Client: What is the target?

Consultant: An ASCH domain-containing protein from Nesterenkonia. The site is mostly loops, flanked by helices and strands, and mixes acidic side chains with a few arginines and hydrophobic patches.

Client: The target sequence is: MSDEIDSLPPLILGDAELQDQLVAAVLSGAKTATSSLHRSYVADDQPLPQPGRQRLLARDGSVAGVVEITDVQIMPISEITDEIAHAEGEGFVDVAAWRRAHEQFWGQVGESAGGSLPEDELIVVERLRLLPPAQTA

The starting binder, a nanobody, is: EVQLQASGGGLVQAGGSLRLSCAASRSNIRDYLSGWYRQAPGKQRELVASIGPSGYILYPDSVKGRFAISRDNAENTVYLQMNSLKPEDTAVYYCNTITRRGREFWGQGTQVTVSS

Folding the sequences together gives this model.
């Protein structure tokens, strides 16, 4: 409906069935952070994300909601915290769980060779929140 | 910057068919989402078909049953088959793709003109 929403940069979380889970986690408020490999932005020659609004995409390409990226940090994987792991909204109890899941995902989608990443691997951590529907008035 | 090029447009009589192609300048179109849009003079650009990574397809009612989108990942190309064309389908047709990193690319358009 809103032309303004259609103009927002798209936000894509996960893949296939994982995408359904992550979108649901954002919509429920459980997911307030997301992590990606810095090397993948470099390899794809794409700019790093910036704070601002994005249209959250469902698996079919439809807009599931509007999110605001409130902060973007780049840090070594060794500096990921339990707080970031919890903010992912996937039920990770600690960084070890976060790391296993992310290393597996990045290997599966071809962003890494698979297996453990070096301790100085740079991670892009985005903080996000779901914005209320534009028609809440 | 990656560019998409839509081709296959032309002049066709009402009731006719055209097949549009969208080739990406980079070698892999396994990006997140690809779509076809059109813009008639004086109107806003509108979606006519989209295809997602799992093959999920969306059509607006105005073209449903007449248009078919498909993707050939090996050829890095997205197609739009347009059947039962009407004069109101006259427009410049554009393709776009959205990458997994959330970057959106648009192609130059191809003119489709449907005469009565």
């Amino acid at each position: 409906m809103s032309d303004e929403i259609d103009s927002l940069p798209p936000l894509i979380l996960g893949d296939a069935e994982l995408q359904d889970q992550l979108v649901a986690a954002v919509l429920s408020g459980a997911k307030t952070a997301t992590s990606s490999l810095h090397r993948s932005y470099v390899a794809d020659d794409q700019p790093l994300p910036q704070p601002g609004r994005q249209r959250l995409l469902a698996r079919d390409g439809s807009v599931a909601g509007v999110v605001e990226i409130t902060d973007v940090q780049i840090m070594p994987i060794s500096e990921i915290t339990d707080e970031i792991a919890h903010a992912e909204g996937e039920g990770f109890v600690d960084v070890a769980a976060w790391r296993r899941a992310h290393e597996q995902f990045w290997g599966q989608v071809g962003e890494s060779a698979g297996g453990s990443l070096p301790e100085d691997e740079l991670i892009v951590v985005e903080r996000l929140r779901l914005l209320p529907p534009a028609q809440t008035a | 910057e990656v560019q998409l090029q839509a081709s296959g447009g032309g002049l066709v009589q009402a009731g006719g068919s055209l097949r549009l192609s969208c080739a990406a300048s980079r070698s892999n179109i396994r990006d997140y989402l690809s779509g076809w849009y059109r813009q008639a003079p004086g109107k806003q650009r509108e979606l006519v078909a989209s295809i997602g990574p799992s093959g999920y397809i969306l059509y607006p009612d105005s073209v449903k049953g007449r248009f078919a989108i498909s993707r050939d990942n090996a050829e890095n190309t997205v197609y739009l088959q347009m059947n039962s064309l009407k004069p109101e389908d006259t427009a410049v047709y554009y393709c776009n793709t959205i990458t997994r990193r959330g970057r959106e690319f648009w192609g130059q358009g191809t003119q489709v003109t449907v005469s009565s």

How do they meet?

Consultant: Every structure and binding effect here is a computational prediction, not a measurement. Numbering runs sequentially along each chain, not by an antibody scheme. CDR3 dominates: binder I98 rests on target P10, while binder R100, R101 and E104 form salt bridges with target D15, D44/E111 and R55, respectively.

Client: In the first trial, is the binder improved by Y56D+G102R?

Consultant: It appears so, with a large predicted gain. In CDR2, Y56 lies against target D60; D56 instead pairs with target R59, despite the like-charged E17 nearby. In CDR3, G102 only grazes target P10, whereas R102 reaches target L11, Y41 and Q54 and pairs with E126. The pose also shifts, so neither mutation alone can be credited. This becomes the reference, the design to beat.

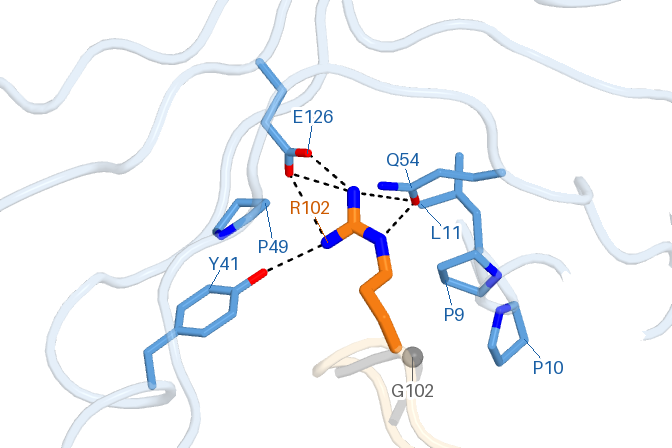
G102R near target L11, Y41, Q54 and E126, with the old side chain gray, the new one orange and target residues blue. In every panel, a dashed line is a polar contact in that particular model; the text counts only contacts that most of the models share.

Client: How does S54E+L58Y fare against the reference?

Consultant: Far better, by prediction. In CDR2, position 54 trades hydrogen bonds with target D15 for one to the A16 backbone, and the aromatic Y58 lies on target D60 and S62, where leucine meets R59 and D60. The pose shifts again, bringing binder framework residue Y37 onto target D6 and R55. Both mutations carry forward.

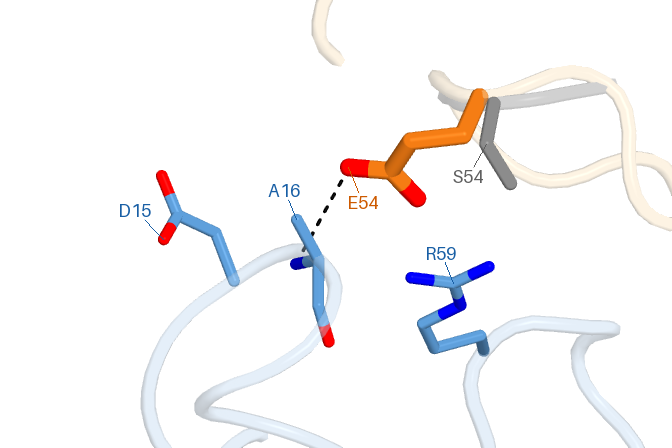
S54E near target D15, A16 and R59, with the old binder laid onto the new pose.

Client: What's the verdict on I98L?

Consultant: Unfavourable, with much weaker predicted binding. Both isomers sit on target P10 and I12, so the contacts explain little. Isoleucine's branch near the backbone may fit this hydrophobic patch better or steady CDR3.

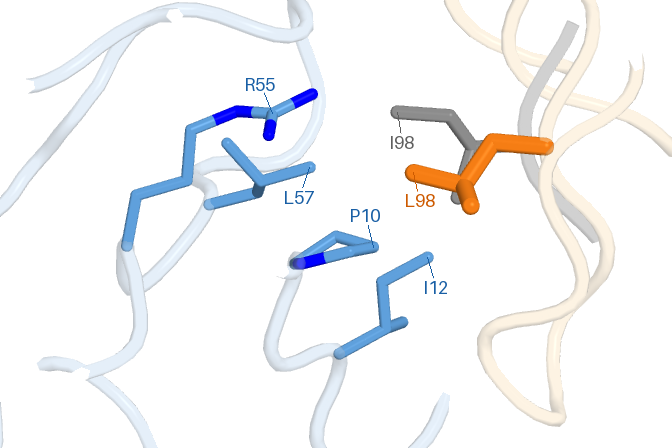
I98L beside target P10, I12, R55 and L57.

Client: Tell me what I57T+Y58K does to affinity.

Consultant: It lowers predicted affinity. Position 57 hardly reaches target D60 either way. K58 keeps tyrosine's partners, target D60 and S62, but forms no salt bridge, and binder E54 loses its hydrogen bond. A flat ring may suit that loop better.

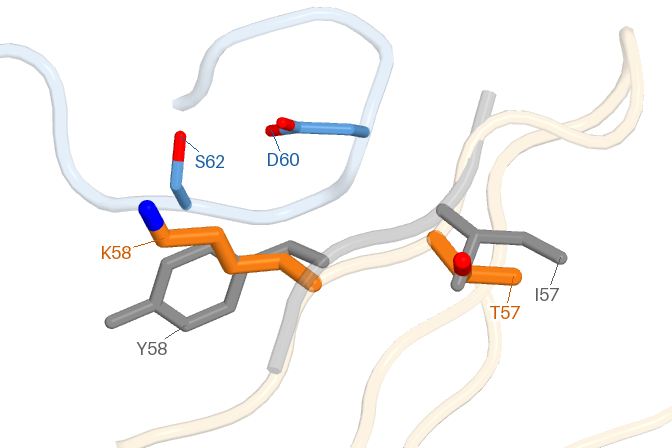
I57T+Y58K beside target D60 and S62.

Client: How does S50I+D56Y change affinity?

Consultant: It probably lowers it sharply; no reliable pose emerges. Isoleucine cannot make S50's hydrogen bond to the target D60 backbone, and tyrosine cannot make D56's salt bridge with target R59. Either could matter.

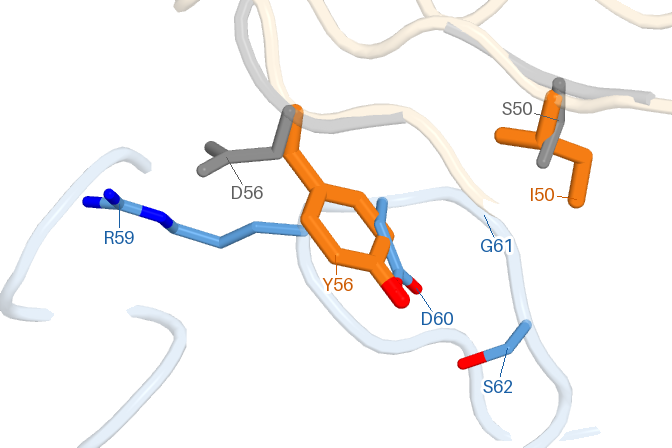
S50I+D56Y laid onto the earlier pose, near target R59, D60, G61 and S62.

Client: Suppose N96G+R102S were introduced. What would happen?

Consultant: Binding would probably weaken greatly, as no convincing complex forms. In the reference, N96 only brushes target R55, while R102 engages target L11, Q54 and E126. This trial alone cannot separate the mutations.

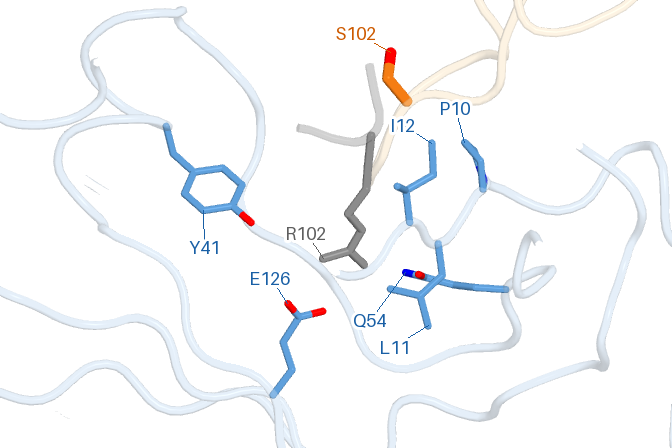
R102S laid onto the earlier pose, near target L11, Q54 and E126.

Client: Is the binder improved by R102S alone?

Consultant: It appears so; predicted binding improves. Serine gives up arginine's contacts, salt bridge included, and hydrogen-bonds to the target I12 backbone, perhaps letting the loop settle closer. That implicates N96G in the previous trial, possibly because glycine loosens the base of CDR3. The S102 variant becomes the reference.

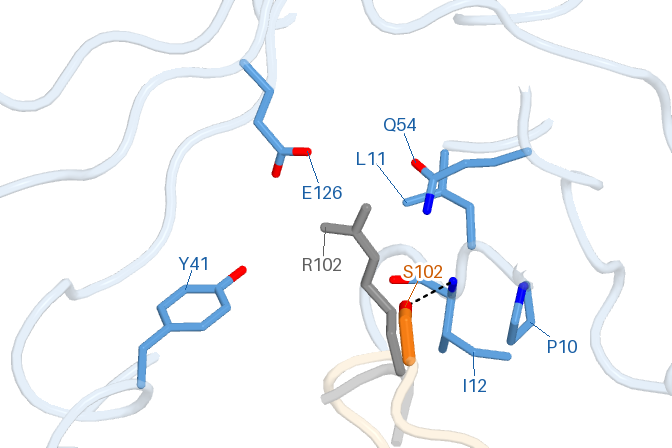
R102S near target L11, I12, Q54 and E126.

Client: How does S50T+D56P fare?

Consultant: About equally, in the prediction. T50 retains the hydrogen bond to the target D60 backbone and adds contact with G61. P56 cannot pair with target R59, but binder E54 takes over, which may compensate. The reference stays.

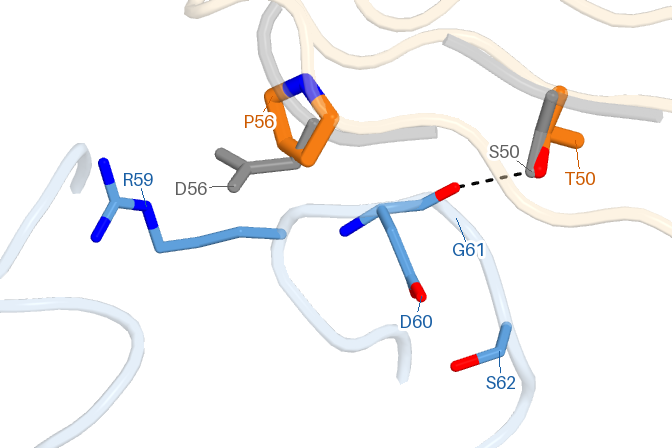
S50T+D56P beside target R59, D60, G61 and S62.

Client: What's the verdict on L33I+D56L?

Consultant: Neutral; predicted binding is unchanged. In CDR1, either isomer covers target G61. L56 still lies on target R59 and D60, and binder E54 again inherits the salt bridge, though it loses its bond to target A16. The reference stays.

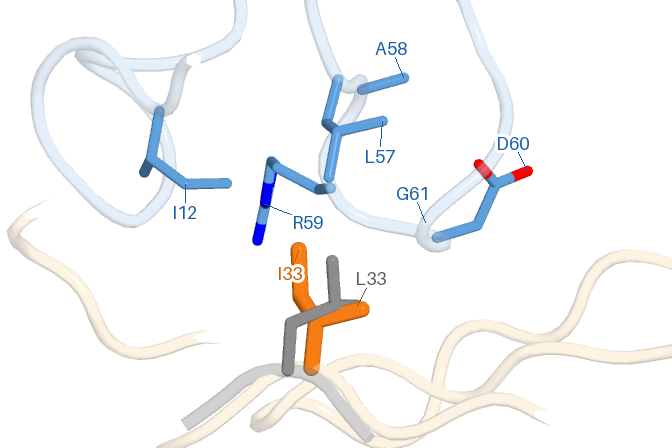
L33I near target I12, L57 and G61.

Client: Tell me what E54W+R100N does to affinity.

Consultant: It leaves predicted affinity about level. W54 keeps contact with target A16 without the hydrogen bond. N100 gives up the salt bridge to target D15 and just skims I12 and V109. Neither lost interaction seems essential, but the reference stays.

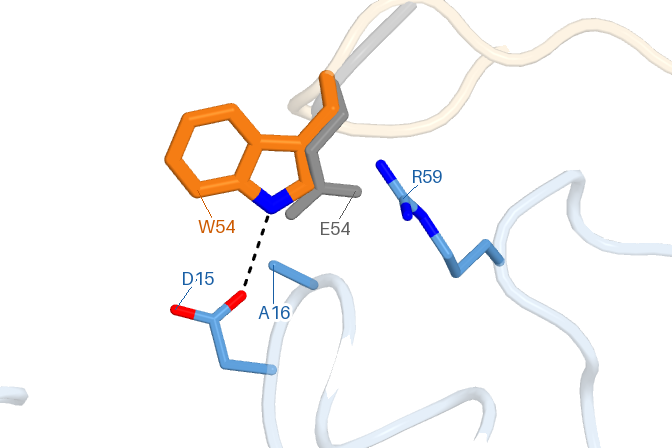
E54W near target D15, A16 and R59.

Client: How does T99S change affinity?

Consultant: It probably leaves it unchanged. Both residues scarcely touch target I12, so the missing methyl group likely has little to do. The reference stays.

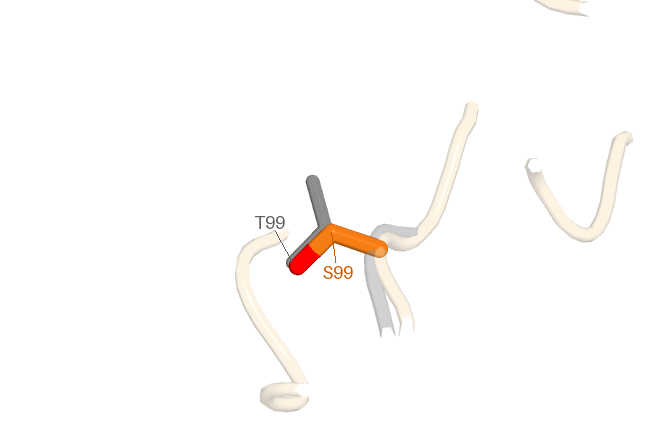
T99S, with no target residue close enough to be drawn.

Client: Suppose L33R+S102M were introduced?

Consultant: Binding would probably weaken sharply, with no dependable pose. Arginine puts a long, charged group where leucine covers target G61, and methionine lacks the hydroxyl serine offers the target I12 backbone. Either may be responsible.

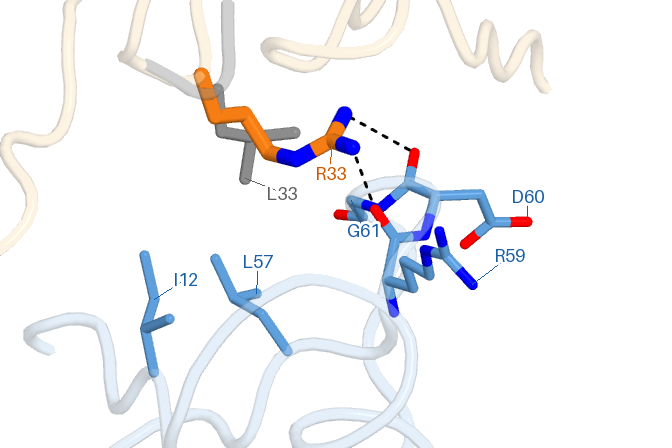
L33R near target I12, L57, R59, D60 and G61.

Client: Is the binder improved by Y58D+R100Y?

Consultant: It appears not; predicted binding is far worse. D58 loses steady contact with target D60 and S62, plausibly through shorter reach and charge repulsion. Y100 swaps the salt bridge to target D15 for contacts with F105, V109 and E111, while binder R101 loses hydrogen bonds. New contacts need not mean a better fit.

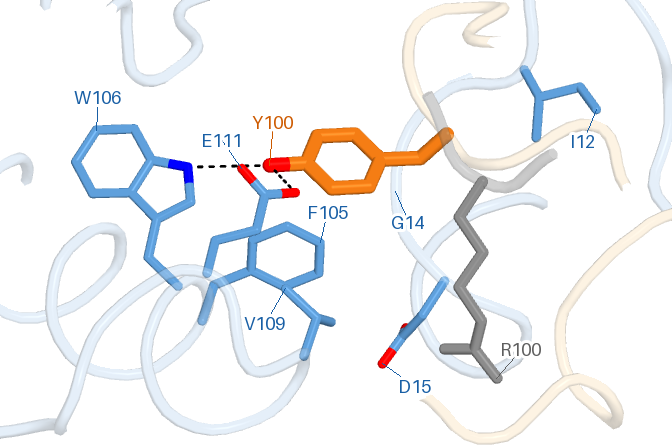
R100Y near target D15, F105, V109 and E111.

Client: How does S50N+R101N fare?

Consultant: Far worse, by prediction, and the pose shifts. N50 bonds to the backbone of target G61 instead of D60. R101 pairs with target D44 and E111 and hydrogen-bonds to S40 and Q46; the short, neutral N101 merely grazes target S36. Losing that network is the likelier cause, though it is not isolated.

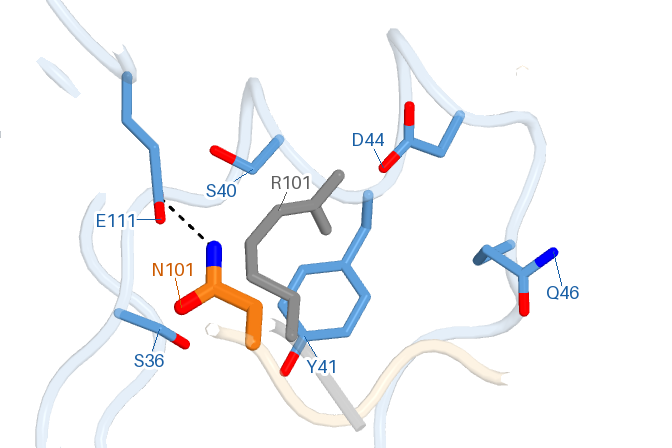
R101N near target S36, S40, D44, Q46 and E111.

Client: What's the verdict on E54D+D56S?

Consultant: Neutral, with little predicted change. D54 leaves target A16 and assumes the salt bridge to target R59, while S56 hydrogen-bonds to that arginine's backbone. Either position can apparently supply the acid. The reference stays.

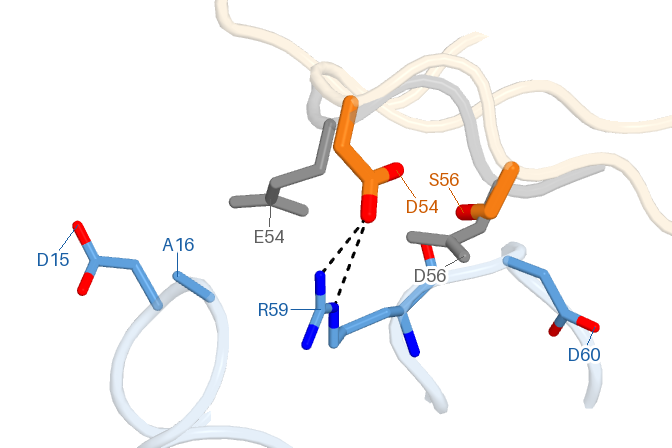
E54D+D56S near target D15, A16, R59 and D60.

Client: Tell me what R101H+S102M does to affinity.

Consultant: It lowers predicted affinity greatly, and no trustworthy pose remains. Histidine, shorter and mostly uncharged, is a poor substitute between target D44 and E111, and methionine again removes the hydroxyl facing target I12. Their shares of the loss are unknown.

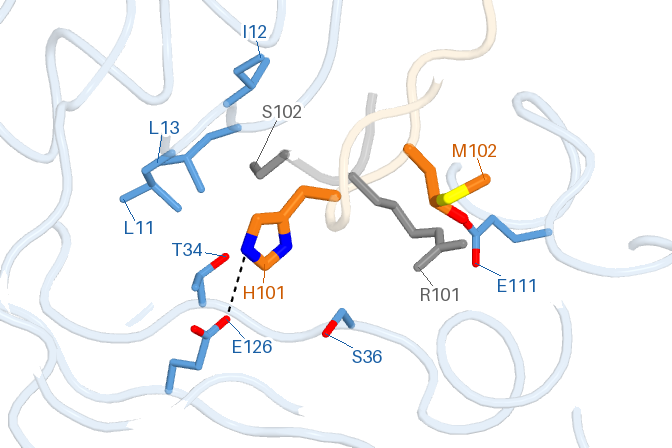
R101H+S102M near target L11, I12, S36 and E111.

Client: How does I98L+S102N change affinity?

Consultant: It probably lowers it. L98 still meets target P10 and I12, and N102 keeps the backbone bond to I12 while adding packing there and on L11. Binder R103 loses its hydrogen bond to target D44. The contacts explain little, but I98L is suspect given its earlier result alone.

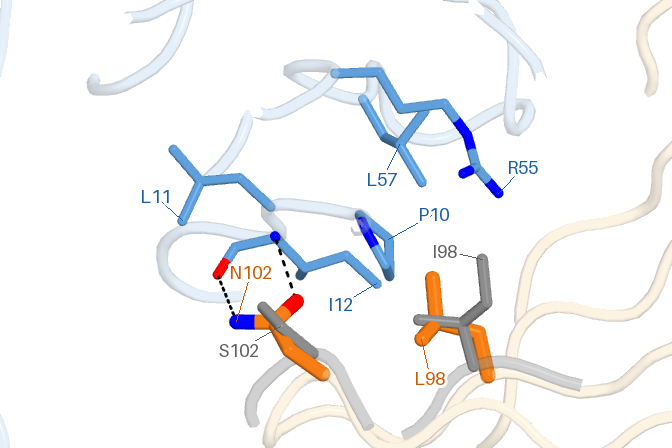
I98L+S102N near target P10, L11, I12, R55 and L57.

Client: Which design is best overall?

Consultant: The reference established by R102S. It differs from the start by S54E+Y56D+L58Y+G102S and is predicted to bind far better, with a confidently modelled interface.

Its sequence is: EVQLQASGGGLVQAGGSLRLSCAASRSNIRDYLSGWYRQAPGKQRELVASIGPEGDIYYPDSVKGRFAISRDNAENTVYLQMNSLKPEDTAVYYCNTITRRSREFWGQGTQVTVSS

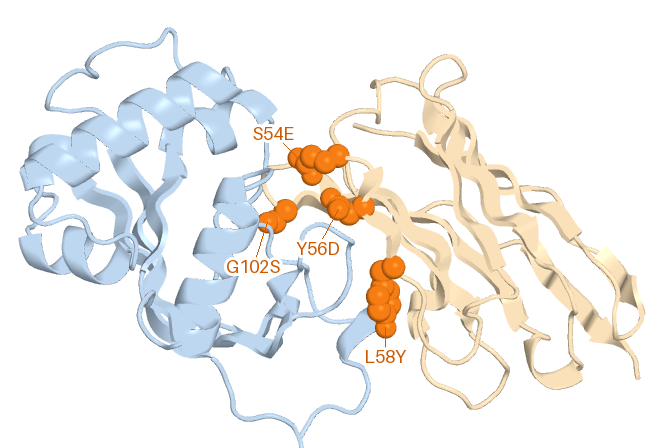
The final complex, with the target pale blue, the binder pale orange and side chains that differ from the start as orange spheres.

Client: So what does this target want from a binder?

Consultant: In CDR3, the predictions favor isoleucine at 98 on target P10 and I12, arginine at 101 between target D44 and E111, and serine at 102 against the target I12 backbone. Binder E104 and Y37 engage target R55, though neither is varied here.

Along the target's R59–S62 loop, they favor leucine or isoleucine at binder position 33, a small hydroxyl side chain at 50, tyrosine at 58, and an acid at 54 or 56 to meet target R59. Otherwise, 54 and 56 look flexible, and S99 and N100 are tolerated.

The clearest thing to avoid is I98L, followed by N96G. The predictions also disfavor replacing R101, charges at 33 or 58, isoleucine or asparagine at 50, and methionine at 102, although those warnings all rest on paired mutations.